# Interface substitutions in a nanobody against a peptidyl-prolyl cis-trans isomerase

The starting design was a 113-residue nanobody modelled against a peptidyl-prolyl cis-trans isomerase, with its CDR3 loop set among hydrophobic target side chains and its other loops touching the surrounding surface.

Target sequence: MSLELKAQKGDTVSVHYIGKFPGGKIFDTSMEKEAKSAGLYNAAREYRPLMVVLGTGKVIQGFDEALMGMKVNEEKEVVIPPEKAYGRSGTHPMAGKTLQFKLRVTNIKRP

Starting design: QVQLVESGGGLVQPGRSLRLSCAASGYTISGTIIAWYRQAPGKQRELVASILNNGSTYYADSVKGRFTISRDNGKNTVYLQMNSLKPEDTAVYYCNVGFLKYWGQGTQVTVSS

In silico complex, binder last:
Amino acid sequence: MSLELKAQKGDTVSVHYIGKFPGGKIFDTSMEKEAKSAGLYNAAREYRPLMVVLGTGKVIQGFDEALMGMKVNEEKEVVIPPEKAYGRSGTHPMAGKTLQFKLRVTNIKRP
Amino acid sequence: QVQLVESGGGLVQPGRSLRLSCAASGYTISGTIIAWYRQAPGKQRELVASILNNGSTYYADSVKGRFTISRDNGKNTVYLQMNSLKPEDTAVYYCNVGFLKYWGQGTQVTVSS
Repeated sequence: MSLELKAQKGDTVSVHYIGKFPGGKIFDTSMEKEAKSAGLYNAAREYRPLMVVLGTGKVIQGFDEALMGMKVNEEKEVVIPPEKAYGRSGTHPMAGKTLQFKLRVTNIKRP
Repeated sequence: QVQLVESGGGLVQPGRSLRLSCAASGYTISGTIIAWYRQAPGKQRELVASILNNGSTYYADSVKGRFTISRDNGKNTVYLQMNSLKPEDTAVYYCNVGFLKYWGQGTQVTVSS
């Protein structure tokens, strides 16, 4: 019986993602094919899994929380409310926006 | 993977200028949001300036007219030109890029006689 490693605070998680606004417009992705399809392709960018150390505040709160408990090869779709992204209100250009992510964990490295 | 290195901070007298730089590697800054934040001792981190991928800019009221955010896509570098510095601008300044908000390590700016 395999006891699969589940992502937790302090782990380095490698994750592919597609970020969308409500309505489906993709604003960012780690995957080259998806970037090309969405008109976001940048030839200077390396398209590979993003590495995140969980619980360190390096990315928006909702993304960090969504990765907690995920296993390698798990896919998850999450809706991140504004308060766990750029804030419900305020002057930031992204304030008030709900974000959607499709996630696929490709690796977990525990310290 | 994604690294942001801020530089250009220092100790300066009021009324002087500094230019902060933020060199990005592992992430391309064109086509995304860029921003500068600052955190003064005992205060929360606050947004100072941002620029959207379409060129739209935002400045906090406390810096409007004095600070200018810019970028050089060819050097993959973000800048903050800070003119007419005041003691209340004293803070650690952090660069931030991308819709996931990747953070740098910060650079100290101290404005004091």

Residues are numbered sequentially along each chain, not by an antibody scheme. All structures and binding outcomes here are predictions, with no experimental measurements behind them.

In CDR3, binder L100 lay against target Y17, V59, I60, F63 and F101 and shared a main-chain hydrogen bond with I60. Binder F99 rested on target F27 and M94, and the backbones of binder G98 and F99 hydrogen-bonded to target Y86. CDR1 reached target D28, N42, R45 and M94, while CDR2 and nearby framework residues met the target's T91–M94 loop. Each mutant was made from, and compared with, the best design so far, called the working design.

## CDR3 and its flanking contacts

Under G55->D + Y58->T + F99->Y, interaction with the target was predicted to be disfavoured. Binder G55 had made no stable contact, Y58 had touched and hydrogen-bonded to target T91, and F99 had covered target F27 and M94. The mutant could not be placed reliably, and the loss could not be assigned to any one substitution.

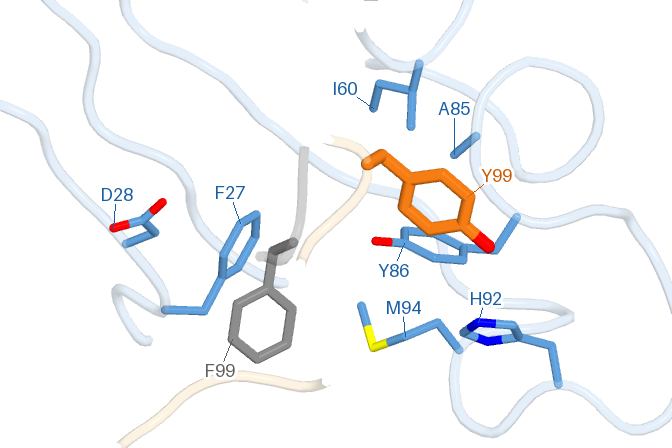
F99->Y overlaid on the earlier pose near target F27, Y86 and M94, with the old side chain gray, the new one orange and target residues blue. Each close-up shows one of several predicted models, with close polar atoms joined by dashes; some don't hold up in repeat predictions, and the text doesn't count them.

Predicted binding by I33->F + I34->M + K101->R trailed that of the working design. Binder I33 had contacted target M94, K101 had leaned on target I60 and Y86, and I34 had no lasting partner. Extra bulk at 33 or 101 may have crowded the interface, but no dependable pose was available to show this.

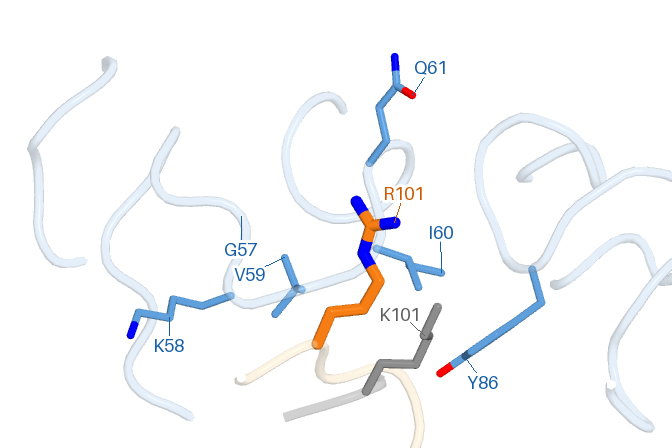
Binder K101->R beside target K58, V59, I60 and Y86.

For T28->V + S30->D + L100->V, the computed verdict was destabilizing for binding. Binder T28 had touched target R45, S30 had hydrogen-bonded to target N42, and L100 had occupied the hydrophobic pocket. The new contacts were uncertain. The shorter valine might have underfilled the pocket, although the CDR1 substitutions could also have been responsible.

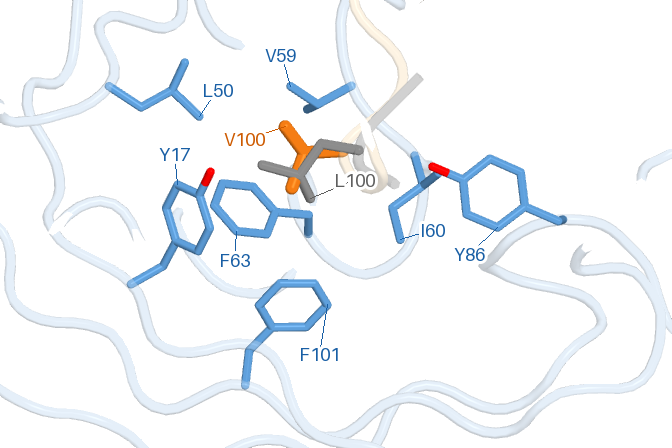
Binder L100->V among target Y17, V59, I60, F63 and F101.

F99->Y alone had an unfavourable effect on predicted binding. It added a hydroxyl to the ring lying on target F27 and M94, and the mutant had no convincing pose. Burying a polar group without a partner is costly, which may have mattered with the rest of the loop as it then stood.

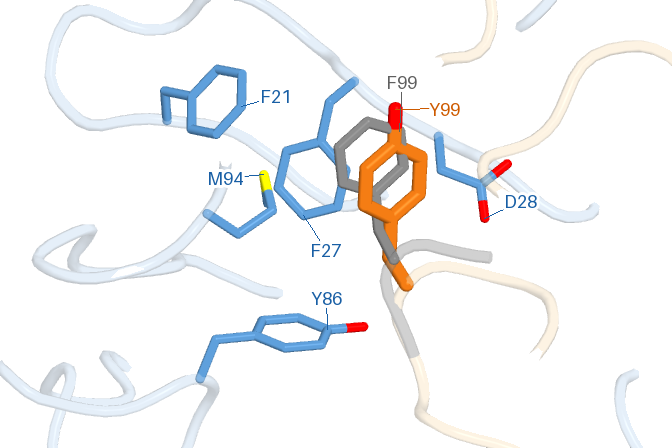
Binder F99->Y with target F21, F27, D28, Y86 and M94.

The predicted consequence of L52->F was weakened binding. Binder L52, in CDR2, had rested on target P93. The mutant's placement was unresolved, but a large, rigid ring may have fitted poorly against this proline.

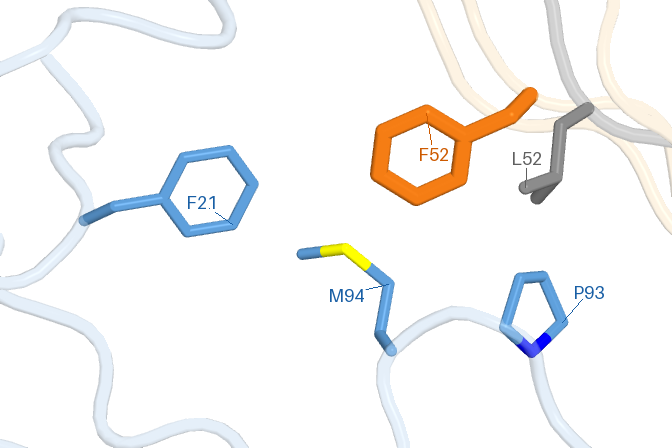
Binder L52->F near target F21, P93 and M94.

With Y27->L + L52->Q + Y58->F, the modelled interaction was disfavoured. The substitutions removed the tyrosine hydroxyls at positions that had hydrogen-bonded to target D28 and T91, and put an amide where leucine had met target P93. No reliable complex emerged, and their separate costs remained unknown.

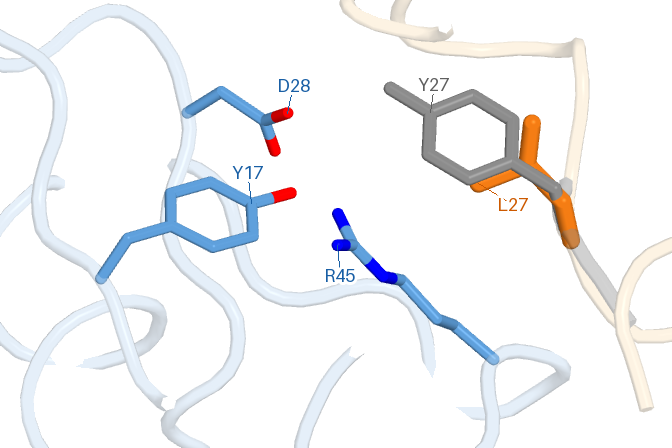
Binder Y27->L overlaid on the earlier pose, with target Y17, D28 and R45.

Computed binding by Y102->H fell behind that of the working design. Binder Y102 had lain across target L50 and V59. The smaller, more polar histidine perhaps covered them less well in this version of CDR3, though its position could not be established.

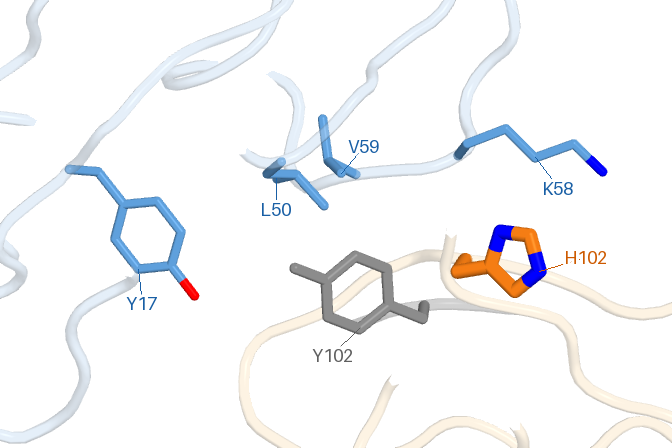
Binder Y102->H overlaid on the earlier pose, with target Y17, L50, K58 and V59.

K101->M was predicted to destabilize binding. Methionine retained a long chain like the one that had leaned on target I60 and Y86, but lacked the charge. Those contacts did not explain the loss, and the mutant gave no trustworthy pose. The starting sequence remained the working design.

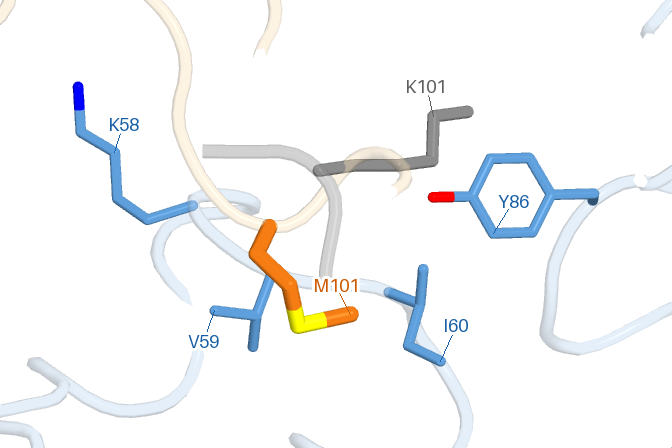
Binder K101->M overlaid on the earlier pose, with target K58, V59, I60 and Y86.

## The CDR3 backbone and target Y86

The computed effect of I34->A + F99->Y + K101->G was favourable for binding, and this mutant became the working design. Binder G101 formed a backbone hydrogen bond to target Y86 in place of the lysine's packing. Binder Y99 touched target D28 as well as F27 and M94; its backbone bond to Y86 was absent here but appeared in later models. Binder A34, like the isoleucine, had no stable target contact.

Elsewhere, binder W103 gained a main-chain hydrogen bond with target K58. Binder Y27 and Y37 lost their hydrogen bonds to target D28 and H92, and binder L100 lost its packing against target I60. Since F99->Y alone had fared worse, context evidently mattered. Glycine may have let the loop settle differently, but its contribution was not isolated.

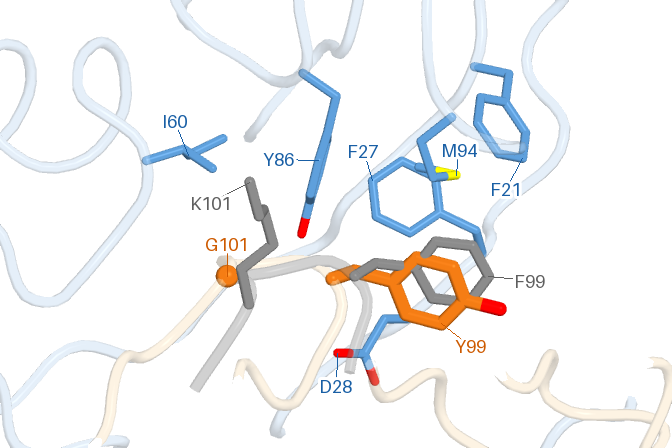
Binder F99->Y and K101->G with target F27, D28, I60, Y86 and M94.

The expected consequence of G98->D was greatly weakened binding. The backbone of binder G98 had hydrogen-bonded to target Y86, and the mutant could not be positioned with confidence. This close approach probably left little room for a side chain, particularly a charged one.

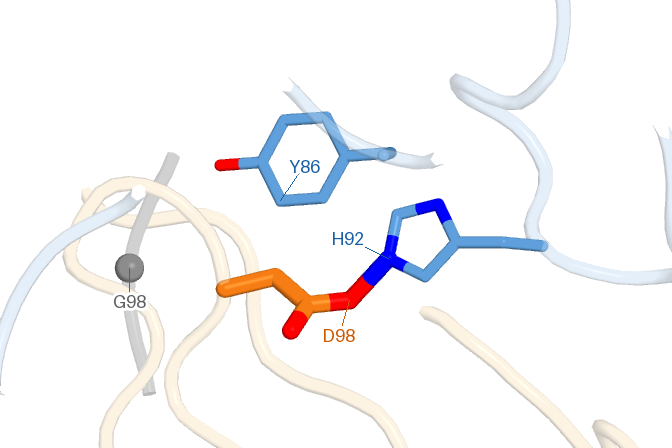
Binder G98->D beside target Y86 and H92.

## The target's T91–M94 loop and the edge of the pocket

Under Y58->R, the predicted interaction was essentially unaffected, and the substitution was not retained. Binder Y58 had packed against and hydrogen-bonded to target T91, whereas arginine only grazed it. This suggested that the tyrosine's contacts contributed little overall.

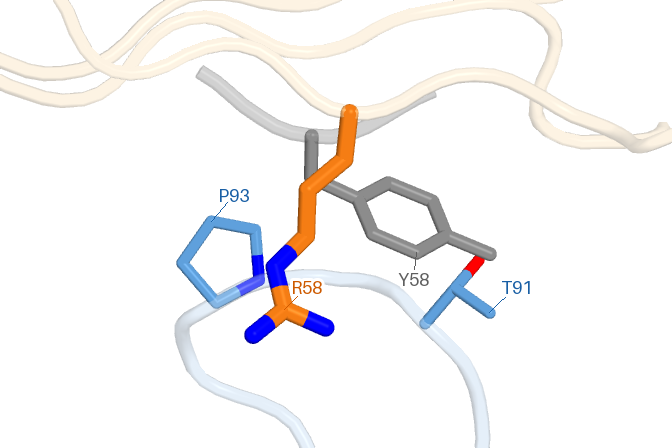
Binder Y58->R near target T91 and P93.

Predicted binding by L52->S + S56->A + Y102->H surpassed that of the working design, and all three substitutions were carried forward. Binder S52 kept the contact with target P93, while position 56 had no consistent partner before or after. Binder Y102, which by then lay on target K58 and V59, gave way to a histidine on target L50. Binder T28 also gained contact with target A44, and binder I33 with target P93.

A smaller residue at 52 may have let the target loop approach more closely, though no substitution could be credited individually. Y102->H had been unfavourable in the starting design, so it either suited the new setting or was outweighed by its companions.

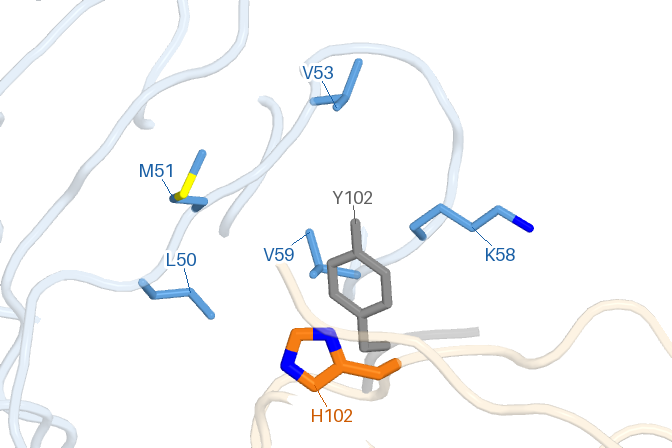
Binder Y102->H with target L50, M51, V53, K58 and V59.

## The hydrophobic pocket and its neighbouring surfaces

For Y99->F + L100->F + H102->Y, the computed verdict was strongly destabilizing for binding. Binder F99 kept the tyrosine's contacts, and Y102 returned from target L50 to K58 and V59. Binder F100 retained target Y17, L50 and F63 and the main-chain bond to I60, but lost leucine's contacts with target V59 and F101. Binder Y37 gained packing on target H92, while the recently acquired contacts of binder T28 and I33 disappeared. A poorer fit in the pocket was one plausible cause.

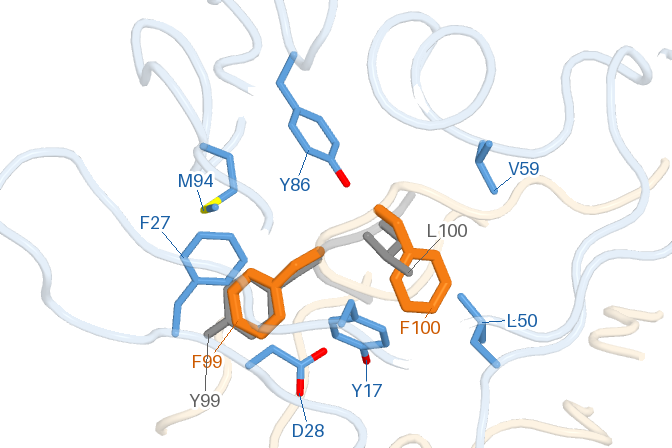
Binder L100->F and Y99->F with target Y17, F27, L50, V59 and M94.

L100->F alone had a strongly unfavourable effect on predicted binding. Leucine had fitted among target Y17, L50, V59, F63 and F101, whereas the mutant had no credible pose. Because both side chains are hydrophobic, the pocket appeared to select for shape, preferring branched leucine to a larger, flat ring.

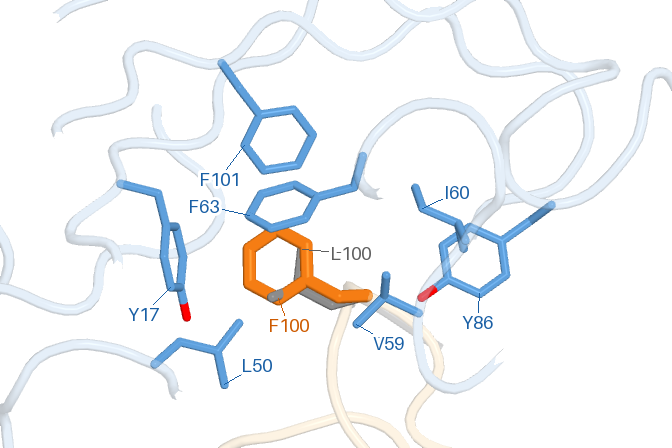
Binder L100->F among target Y17, L50, V59, I60, F63 and F101.

The modelled consequence of I33->H was much weaker binding. Binder I33 had spanned target H92, P93 and M94, but histidine missed P93. Binder T28 also lost target A44, and binder S30 and W103 lost backbone hydrogen bonds to target N42 and K58, respectively. These scattered losses suggested that the polar ring had shifted the seating of the nanobody.

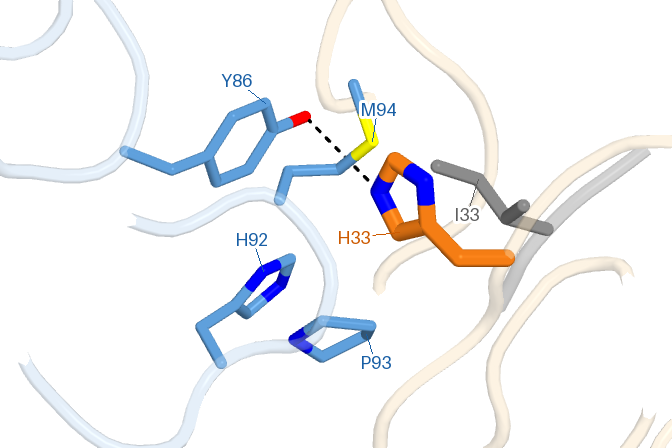
Binder I33->H beside target Y86, H92, P93 and M94.

Under S30->R + G98->A + Y99->T, interaction was predicted to be heavily disfavoured. Binder S30 had hydrogen-bonded to target N42 through both backbone and side chain, G98 had bonded to target Y86, and Y99 had covered target F27, D28 and M94. The new arrangement was unresolved. Loss of the serine hydroxyl, crowding at 98 or removal of the ring could each have contributed.

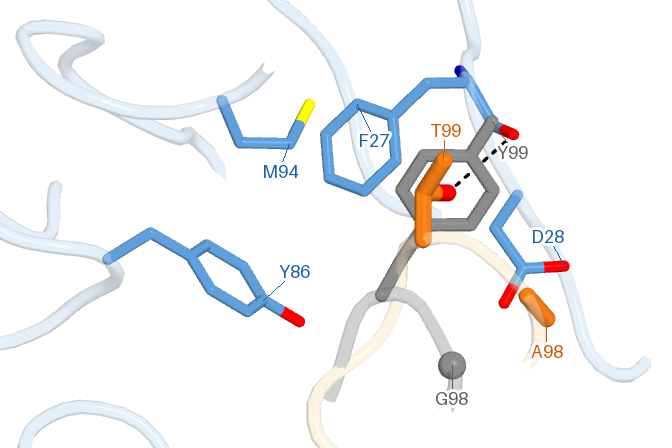
Binder Y99->T and G98->A with target F27, D28, Y86 and M94.

Computed binding by Y99->V trailed far behind that of the working design. No reliable pose was obtained, but valine was probably too short to bridge target F27, D28 and M94 as the ring had. Its branching close to the main chain may also have disturbed the backbone bond to target Y86.

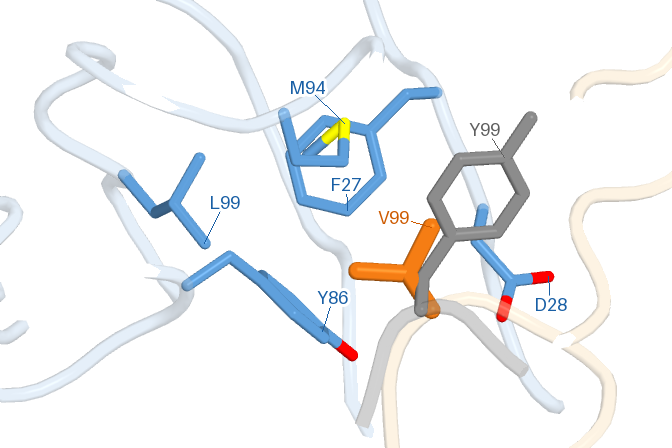
Binder Y99->V with target F27, D28, Y86 and M94.

Y58->T was predicted to stabilize binding and entered the working design. Binder Y58 by then touched target T91 without a hydrogen bond, and threonine did the same, so the contacts did not explain the gain. The substitution had earlier appeared in an unfavourable mutant, but alongside G55->D and F99->Y in the starting sequence.

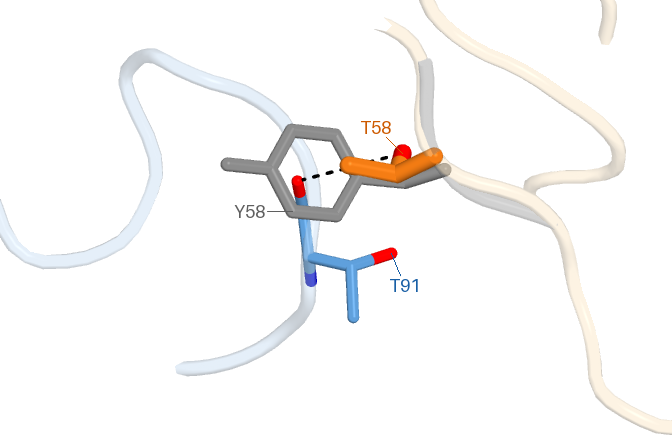
Binder Y58->T beside target T91.

The predicted effect of G98->N + L100->F + H102->Y was highly unfavourable for binding, and the mutant was set aside. It altered the residues facing target Y86, the pocket and target L50, leaving no dependable pose. L100->F had been very costly alone, so the result said little about the other two substitutions.

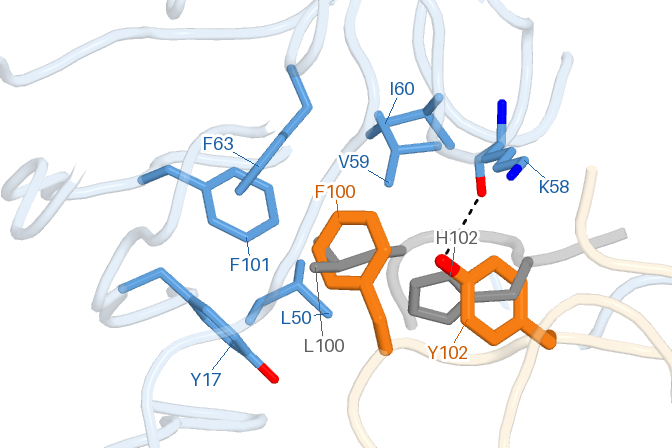
Binder L100->F and H102->Y with target Y17, L50, K58, V59, F63 and F101.

## The interface as a whole

The best design carried I34->A + L52->S + S56->A + Y58->T + F99->Y + K101->G + Y102->H. Its predicted binding was far better than that of the starting design, and its interface was modelled with confidence.

Final design: QVQLVESGGGLVQPGRSLRLSCAASGYTISGTIAAWYRQAPGKQRELVASISNNGATTYADSVKGRFTISRDNGKNTVYLQMNSLKPEDTAVYYCNVGYLGHWGQGTQVTVSS

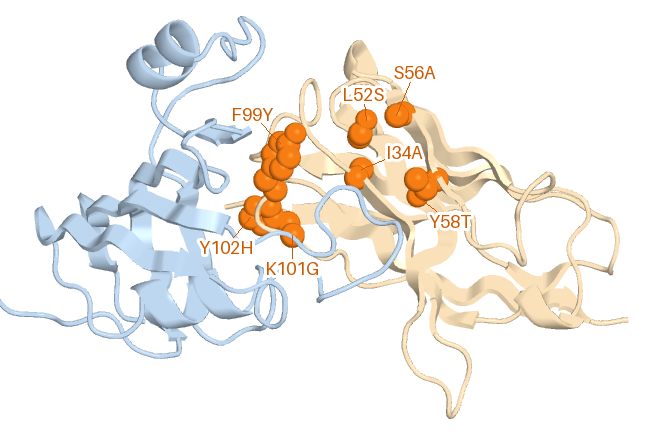
The whole final complex, with the target pale blue, the binder pale orange and side chains that differ from the start as orange spheres.

The predictions favoured an interface built around CDR3. Leucine at binder position 100 filled the pocket formed by target Y17, L50, V59, F63 and F101, and an aromatic ring at 99 covered target F27, D28 and M94. Backbone hydrogen bonds joined binder G98, Y99 and G101 to target Y86, binder L100 to target I60, and binder W103 to target K58. Glycine was preferred at 98. Y99 and G101 were favoured together with A34, and H102 together with S52 and A56, so these are best treated as sets.

Around this core, the predictions favoured aliphatic I33 against target H92, P93 and M94, and compact side chains in CDR2, with S52 on target P93 and T58 on target T91. Binder T28 and S30 maintained contact with the target's N42–R45 loop, although neither was tested alone. The clearest things to avoid for predicted binding were phenylalanine at 100, a short branched residue at 99, aspartate at 98 and histidine at 33, followed by phenylalanine at 52.